# Redesigning a nanobody against a putative TonB box-like protein

The target was a putative TonB box-like protein, or possibly one domain of it: MFYRHYKGNDYYVLGVVKQGVNPEKAKGYLSATHTETGHVQPVFLYENGFHANIDDSLILYIDTQGNYWLRPEEMFFEYVEVDGQSVRRFTPFNPRTMGGN

The starting nanobody, numbered sequentially along its chain: QVQLVESGGGLVQPGGSLRLSCVASGFTIRDDMINWFRQAPGKEREFVAGVLLPFGYTYYADSVKGRFTVSRDDAKNTVYLQMNSLKPEDTGVYYCKRLRRGSLDTLWGQGTQVTVSS

Predicted complex (target, then binder):
Amino acid sequence: MFYRHYKGNDYYVLGVVKQGVNPEKAKGYLSATHTETGHVQPVFLYENGFHANIDDSLILYIDTQGNYWLRPEEMFFEYVEVDGQSVRRFTPFNPRTMGGN
Amino acid sequence: QVQLVESGGGLVQPGGSLRLSCVASGFTIRDDMINWFRQAPGKEREFVAGVLLPFGYTYYADSVKGRFTVSRDDAKNTVYLQMNSLKPEDTGVYYCKRLRRGSLDTLWGQGTQVTVSS
């Protein structure tokens, strides 16, 4: 699903990353940057989901340059203050209508 | 053309050591995860150890921790499994498996036999 960050950049959410890594079940991996720690870490691709060795529920998403990001789920869906207004940090939009604020 | 080839298996006494090689051809392993698996007769294939090459992270099954070590030689496009303090329970065919960054396709080697016996 497509989201627009309140600063205007667009992203695509791939899904939620679950805790616990079983390397034998992995079919591939991605390198993603955690927005709060700045660390690049692997996210393992399973048949039906994403897993990483993490203690938090994270949203996996991709930017327009092809970089993968991890952000705490509660932070992804929270509201932020911008110029005295409460706005969503990420707002879903439909790219066919060029919609979303 | 694109393949993994394991070597270095053999017959060894309990307490002995072997070093297995997983040589890649047709691609460079630098952006890959390379995992070792083993299969004993009549059993399912089980994870042994692995390395996520871009990060240098290594992973080990509990049954081999402290005894086995994964390493790499990028110039030879090779990952090694150093197996020390071998036990009869380590007997089986050892395979390496490639997982590529950003891909769901996997690649298996043909396997190399390791036999630990008196």

All structures and outcomes here were inferred from computer predictions rather than measured.

Trial 1. G102D and S103I, both in the nanobody's CDR3, were computed to be negative for binding relative to the starting sequence. They added a charge and a branched hydrocarbon where two small residues had been. Neither design had a reliable placement on the target, so contacts could not explain the result.

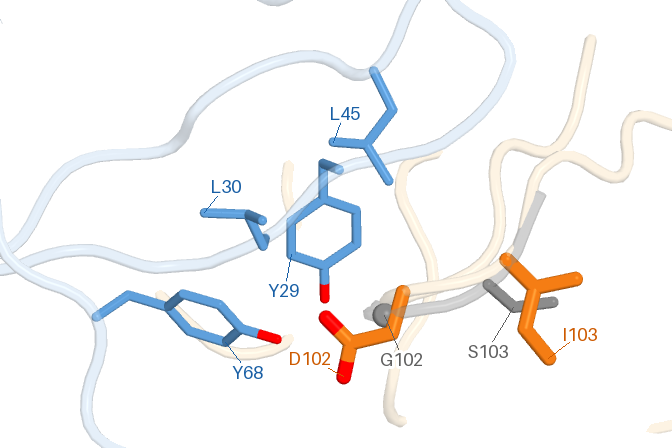
G102D and S103I near target Y29, L30, L45 and Y68, with old side chains in gray, new ones in orange and target residues in blue. Throughout, dashed lines are the polar contacts of just the one model drawn; some don't hold up in repeat predictions, and the text doesn't count them.

Trial 2. Predicted affinity after F55L in CDR2 and S103T in CDR3 was reduced. The first removed an aromatic ring and the second added a methyl group, but the binding position remained too uncertain to assign the loss to either.

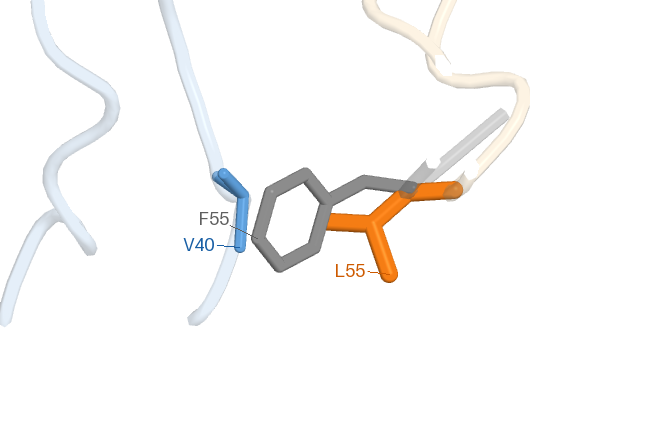
F55L near target V40, with the old binder laid onto the new pose.

Trial 3. With R100L and R101F in CDR3, modelled affinity stood below that of the parent sequence. Exchanging two positive charges for hydrophobic side chains still produced no dependable interface.

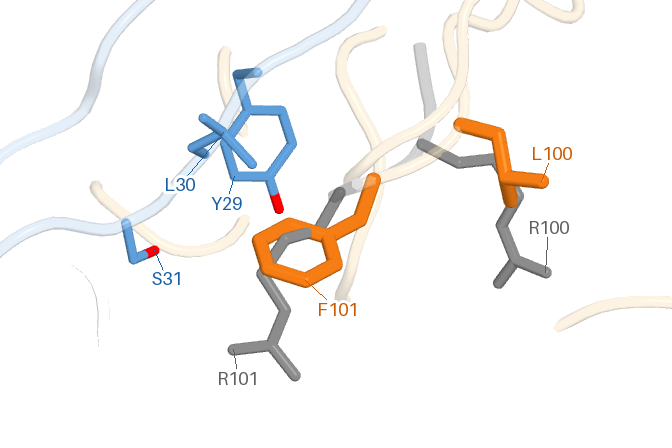
R100L and R101F with target Y29, L30 and S31.

Trial 4. R101W and L104M gave a binder predicted to be looser than the parent sequence. CDR3 acquired a large ring and a more flexible hydrophobic side chain, but its position on the target stayed unresolved.

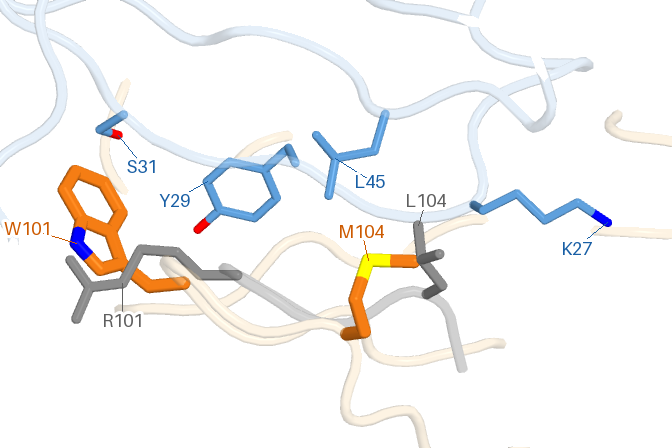
R101W and L104M with target K27, Y29, S31 and L45.

Trial 5. The L52I variant was expected to bind less tightly than the parent sequence. This CDR2 substitution only moved a branch closer to the backbone, and there were no trustworthy contacts to explain its effect.

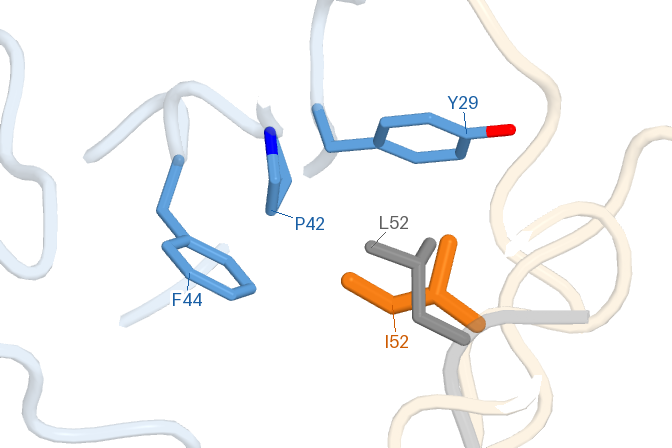
L52I with target Y29, P42 and F44.

Trial 6. R101H was computed to be positive for binding. The nanobody now had a well-defined placement, with H101 resting against target Y29 and L30 and hydrogen bonding to the backbone of target S31. Histidine's compact ring can both pack and hydrogen bond, which may have suited this strand better than a long, charged arginine. This variant became the parent sequence.

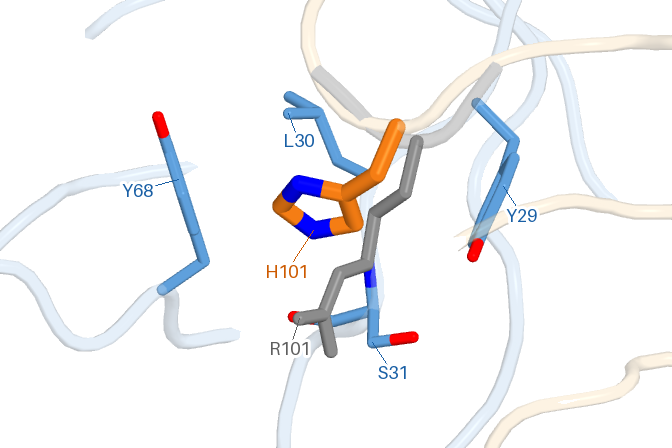
R101H with target Y29, L30, S31 and Y68.

Trial 7. Predicted affinity after L104V in CDR3 was reduced. Leucine had lain against target K27 and L45, whereas valine only grazed K27. Being a carbon shorter, it probably could not span the two, and L104 was kept.

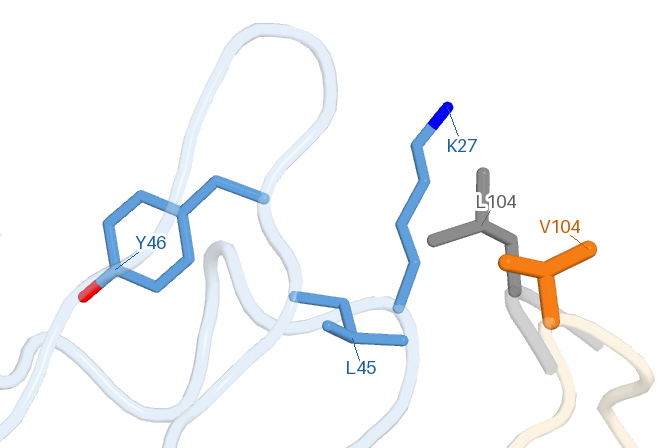
L104V with target K27, L45 and Y46.

Trial 8. With D31W in CDR1 and R100Q in CDR3, modelled affinity stood above that of the parent sequence. Binder position 31 kept its backbone hydrogen bond to target Y29. R100 had only brushed target G28 and Y29, while Q100 formed a main-chain hydrogen bond with the backbone of Y29. The loop may have settled closer to the strand, though neither substitution was tested alone. Both were carried forward.

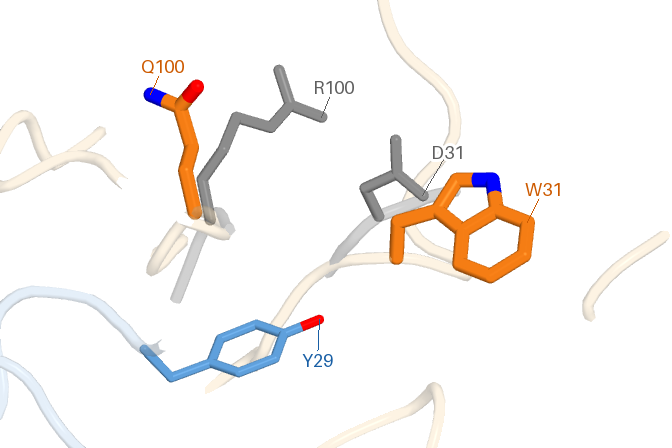
D31W and R100Q with target Y29.

Trial 9. L99R and Q100S in CDR3 gave a binder predicted to be far looser than the parent sequence. L99 had covered target A26, K27 and G28, and Q100 had bonded to the backbone of target Y29, but now the whole placement became uncertain. A positive charge near target K27 may have been unfavorable, although the serine could also have contributed.

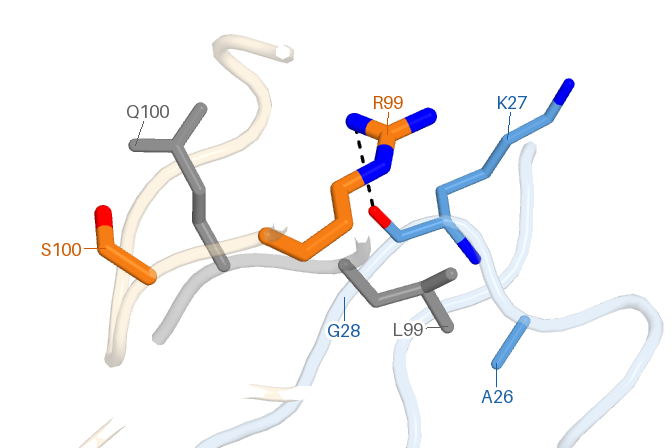
L99R and Q100S with target A26, K27 and G28.

Trial 10. The variant with Q100H and D105N in CDR3 was expected to bind less tightly than the parent sequence. H100 lost the backbone bond and only skimmed target Y29. N105 gave up aspartate's faint contact with target K27, and binder T106 came away from that lysine too. A shifted loop or the loss of a negative charge near K27 could have been responsible.

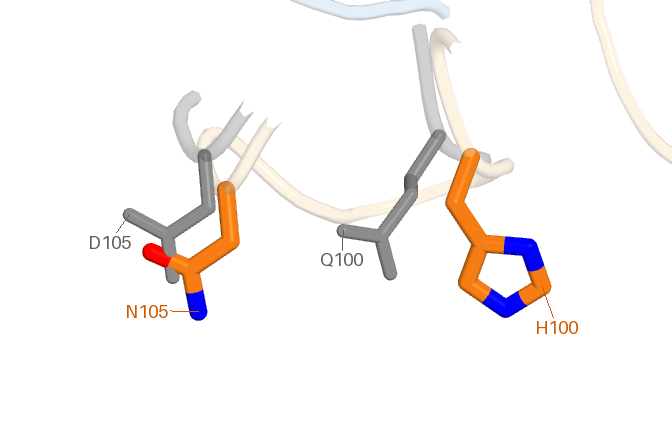
Q100H and D105N, with no target residue close enough to be drawn.

Trial 11. N35W in CDR1 was computed to be positive for binding. Asparagine had scarcely reached target P23, whereas tryptophan packed against target P23, A26 and F44, a nonpolar patch that plausibly suited its broad ring. The surrounding interface shifted as well. Binder M33 and L53 met target Y29, and binder F37 met target P23. Meanwhile, binder F47 left target E24, and binder L52 left target Y29 and P42. W35 joined the parent sequence.

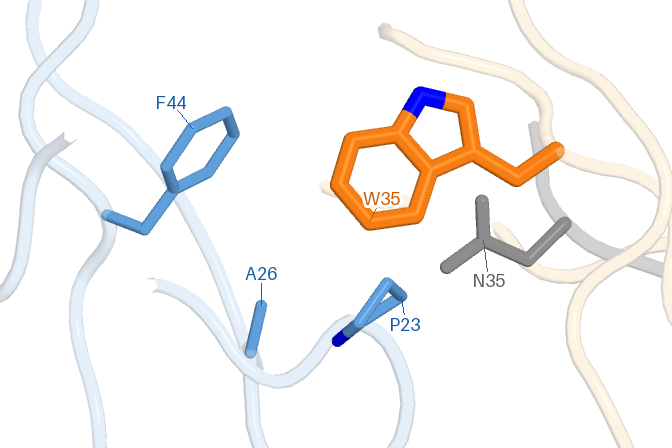
N35W with target P23, A26 and F44.

Trial 12. Predicted affinity after H101L and L104Y in CDR3 was greatly reduced. L101 still lay against target Y29 and L30, but lacked histidine's contact with target Y68 and its hydrogen bond to the target S31 backbone. Y104 touched target K27 and L45, as leucine had. Binder F55 gained contacts with target Y29, S31 and Q41, while binder L53 left Y29. The missing hydrogen bond was a plausible cause, but the bulkier tyrosine could not be ruled out.

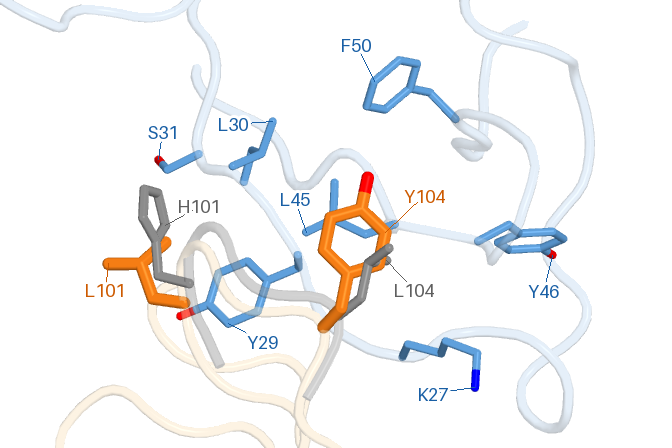
H101L and L104Y with target K27, Y29, L30, S31, L45, Y46 and F50.

Trial 13. With W31E in CDR1 and L99G in CDR3, modelled affinity stood above that of the parent sequence. E31 kept the backbone bond to target Y29, as aspartate and tryptophan had. L99 had covered target A26, K27, G28 and F44, while glycine only grazed K27. Binder M33 took over the contacts with target A26, K27 and G28, suggesting that removing the leucine had made room for it. Binder W35, F37 and L53 lost contact with target A26, P23 and Y29, respectively. The two substitutions were carried forward together, with their separate effects unknown.

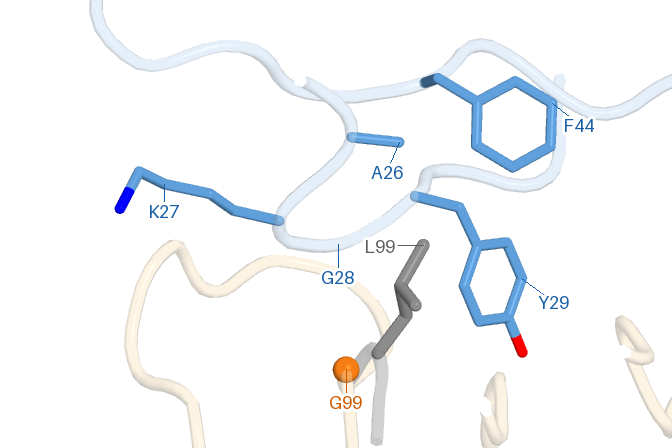
L99G with target A26, K27, G28, Y29 and F44.

Trial 14. L52G and Y57W in CDR2 gave a binder predicted to be far looser than the parent sequence. L52 had by now settled against target Y29, P42 and F44, and glycine made no lasting contact. W57 added target Y29 and Q41 to tyrosine's contact with P42. Binder F37 and K97 reached target P23, but binder M33 left target A26, K27 and G28. Here, removing a leucine may have left a hydrophobic gap that the larger neighbor could not fill.

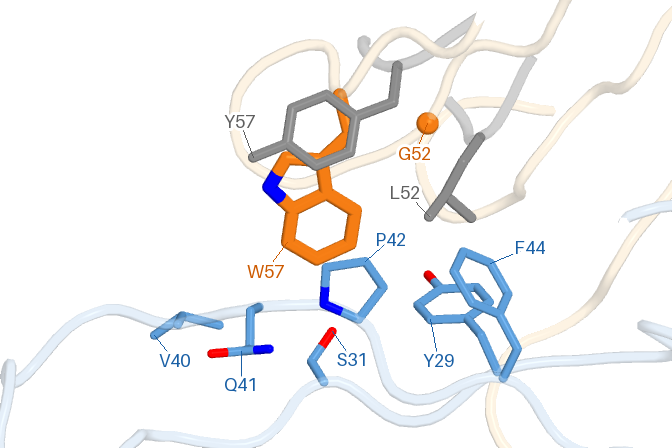
L52G and Y57W with target Y29, S31, V40, Q41, P42 and F44.

Trial 15. The variant with G99L and H101R, which restored two original CDR3 residues, was expected to bind less tightly than the parent sequence. L99 reclaimed target A26, K27, G28 and F44, and binder M33 lost the first three, again suggesting competition for that surface. R101 retained only target Y29, losing L30, Y68 and the bond to S31. Binder F37 and K97 reached target P23, and binder L53 met target Y29. The outcome agreed with trial 6's preference for histidine, though the leucine may also have mattered.

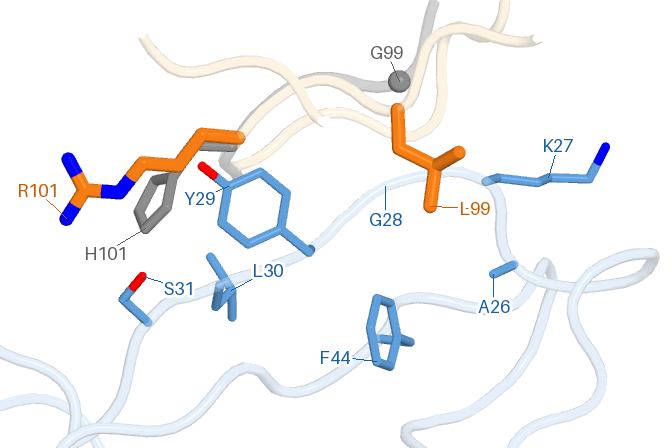
G99L and H101R with target A26, K27, G28, Y29, L30, S31 and F44.

Trial 16. F55H in CDR2 was computed to be negative for binding. Phenylalanine had spread across target Y29, S31, V40, Q41 and P42, whereas histidine made just a hydrogen bond to S31. That bond apparently did not repay the lost packing, so F55 was kept.

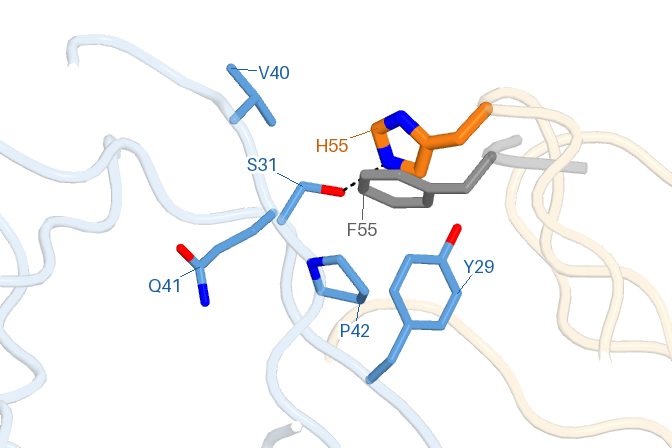
F55H with target Y29, S31, V40, Q41 and P42.

The best design overall came from trial 13 and differed from the start by D31E, N35W, L99G, R100Q and R101H. It had a confidently modelled interface and was predicted to bind far better than the starting nanobody.

Its sequence was: QVQLVESGGGLVQPGGSLRLSCVASGFTIREDMIWWFRQAPGKEREFVAGVLLPFGYTYYADSVKGRFTVSRDDAKNTVYLQMNSLKPEDTGVYYCKRGQHGSLDTLWGQGTQVTVSS

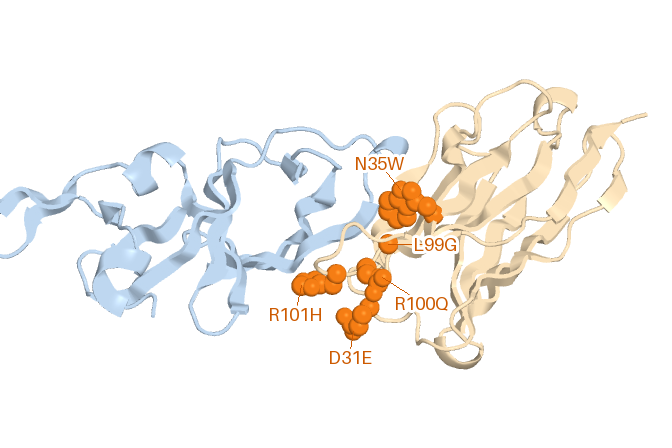
The final complex, with the target in pale blue, the binder in pale orange and side chains that differ from the start as orange spheres.

The predictions favored a binder that followed the target strand from K27 to S31, with Y29 at the center. Binder E31, Q100 and G102 all hydrogen bonded to Y29 through their backbones, so loop shape probably mattered alongside side-chain identity. At binder position 101, the preferred residue was histidine, which packed on target Y29, L30 and Y68 while bonding to the S31 backbone.

Around those bonds, the predictions favored well-fitted hydrophobic side chains. Binder W35 covered target P23 and F44, with framework F37 and F47 against target E24. Binder M33 lay across target A26 to Y29, apparently given room by G99. Binder L52 and F55 covered the surface around target Y29 and P42, flanked by binder Y57 and Y59, while binder L104 spanned target K27 and L45.

The clearest substitutions to avoid, each predicted to weaken binding on its own, were isoleucine at binder position 52, histidine at 55 and valine at 104, and arginine at 101 was less favored than histidine. Arginine at 99, glycine at 52 and leucine at 101 also deserved caution, although their large predicted losses each came with a second substitution.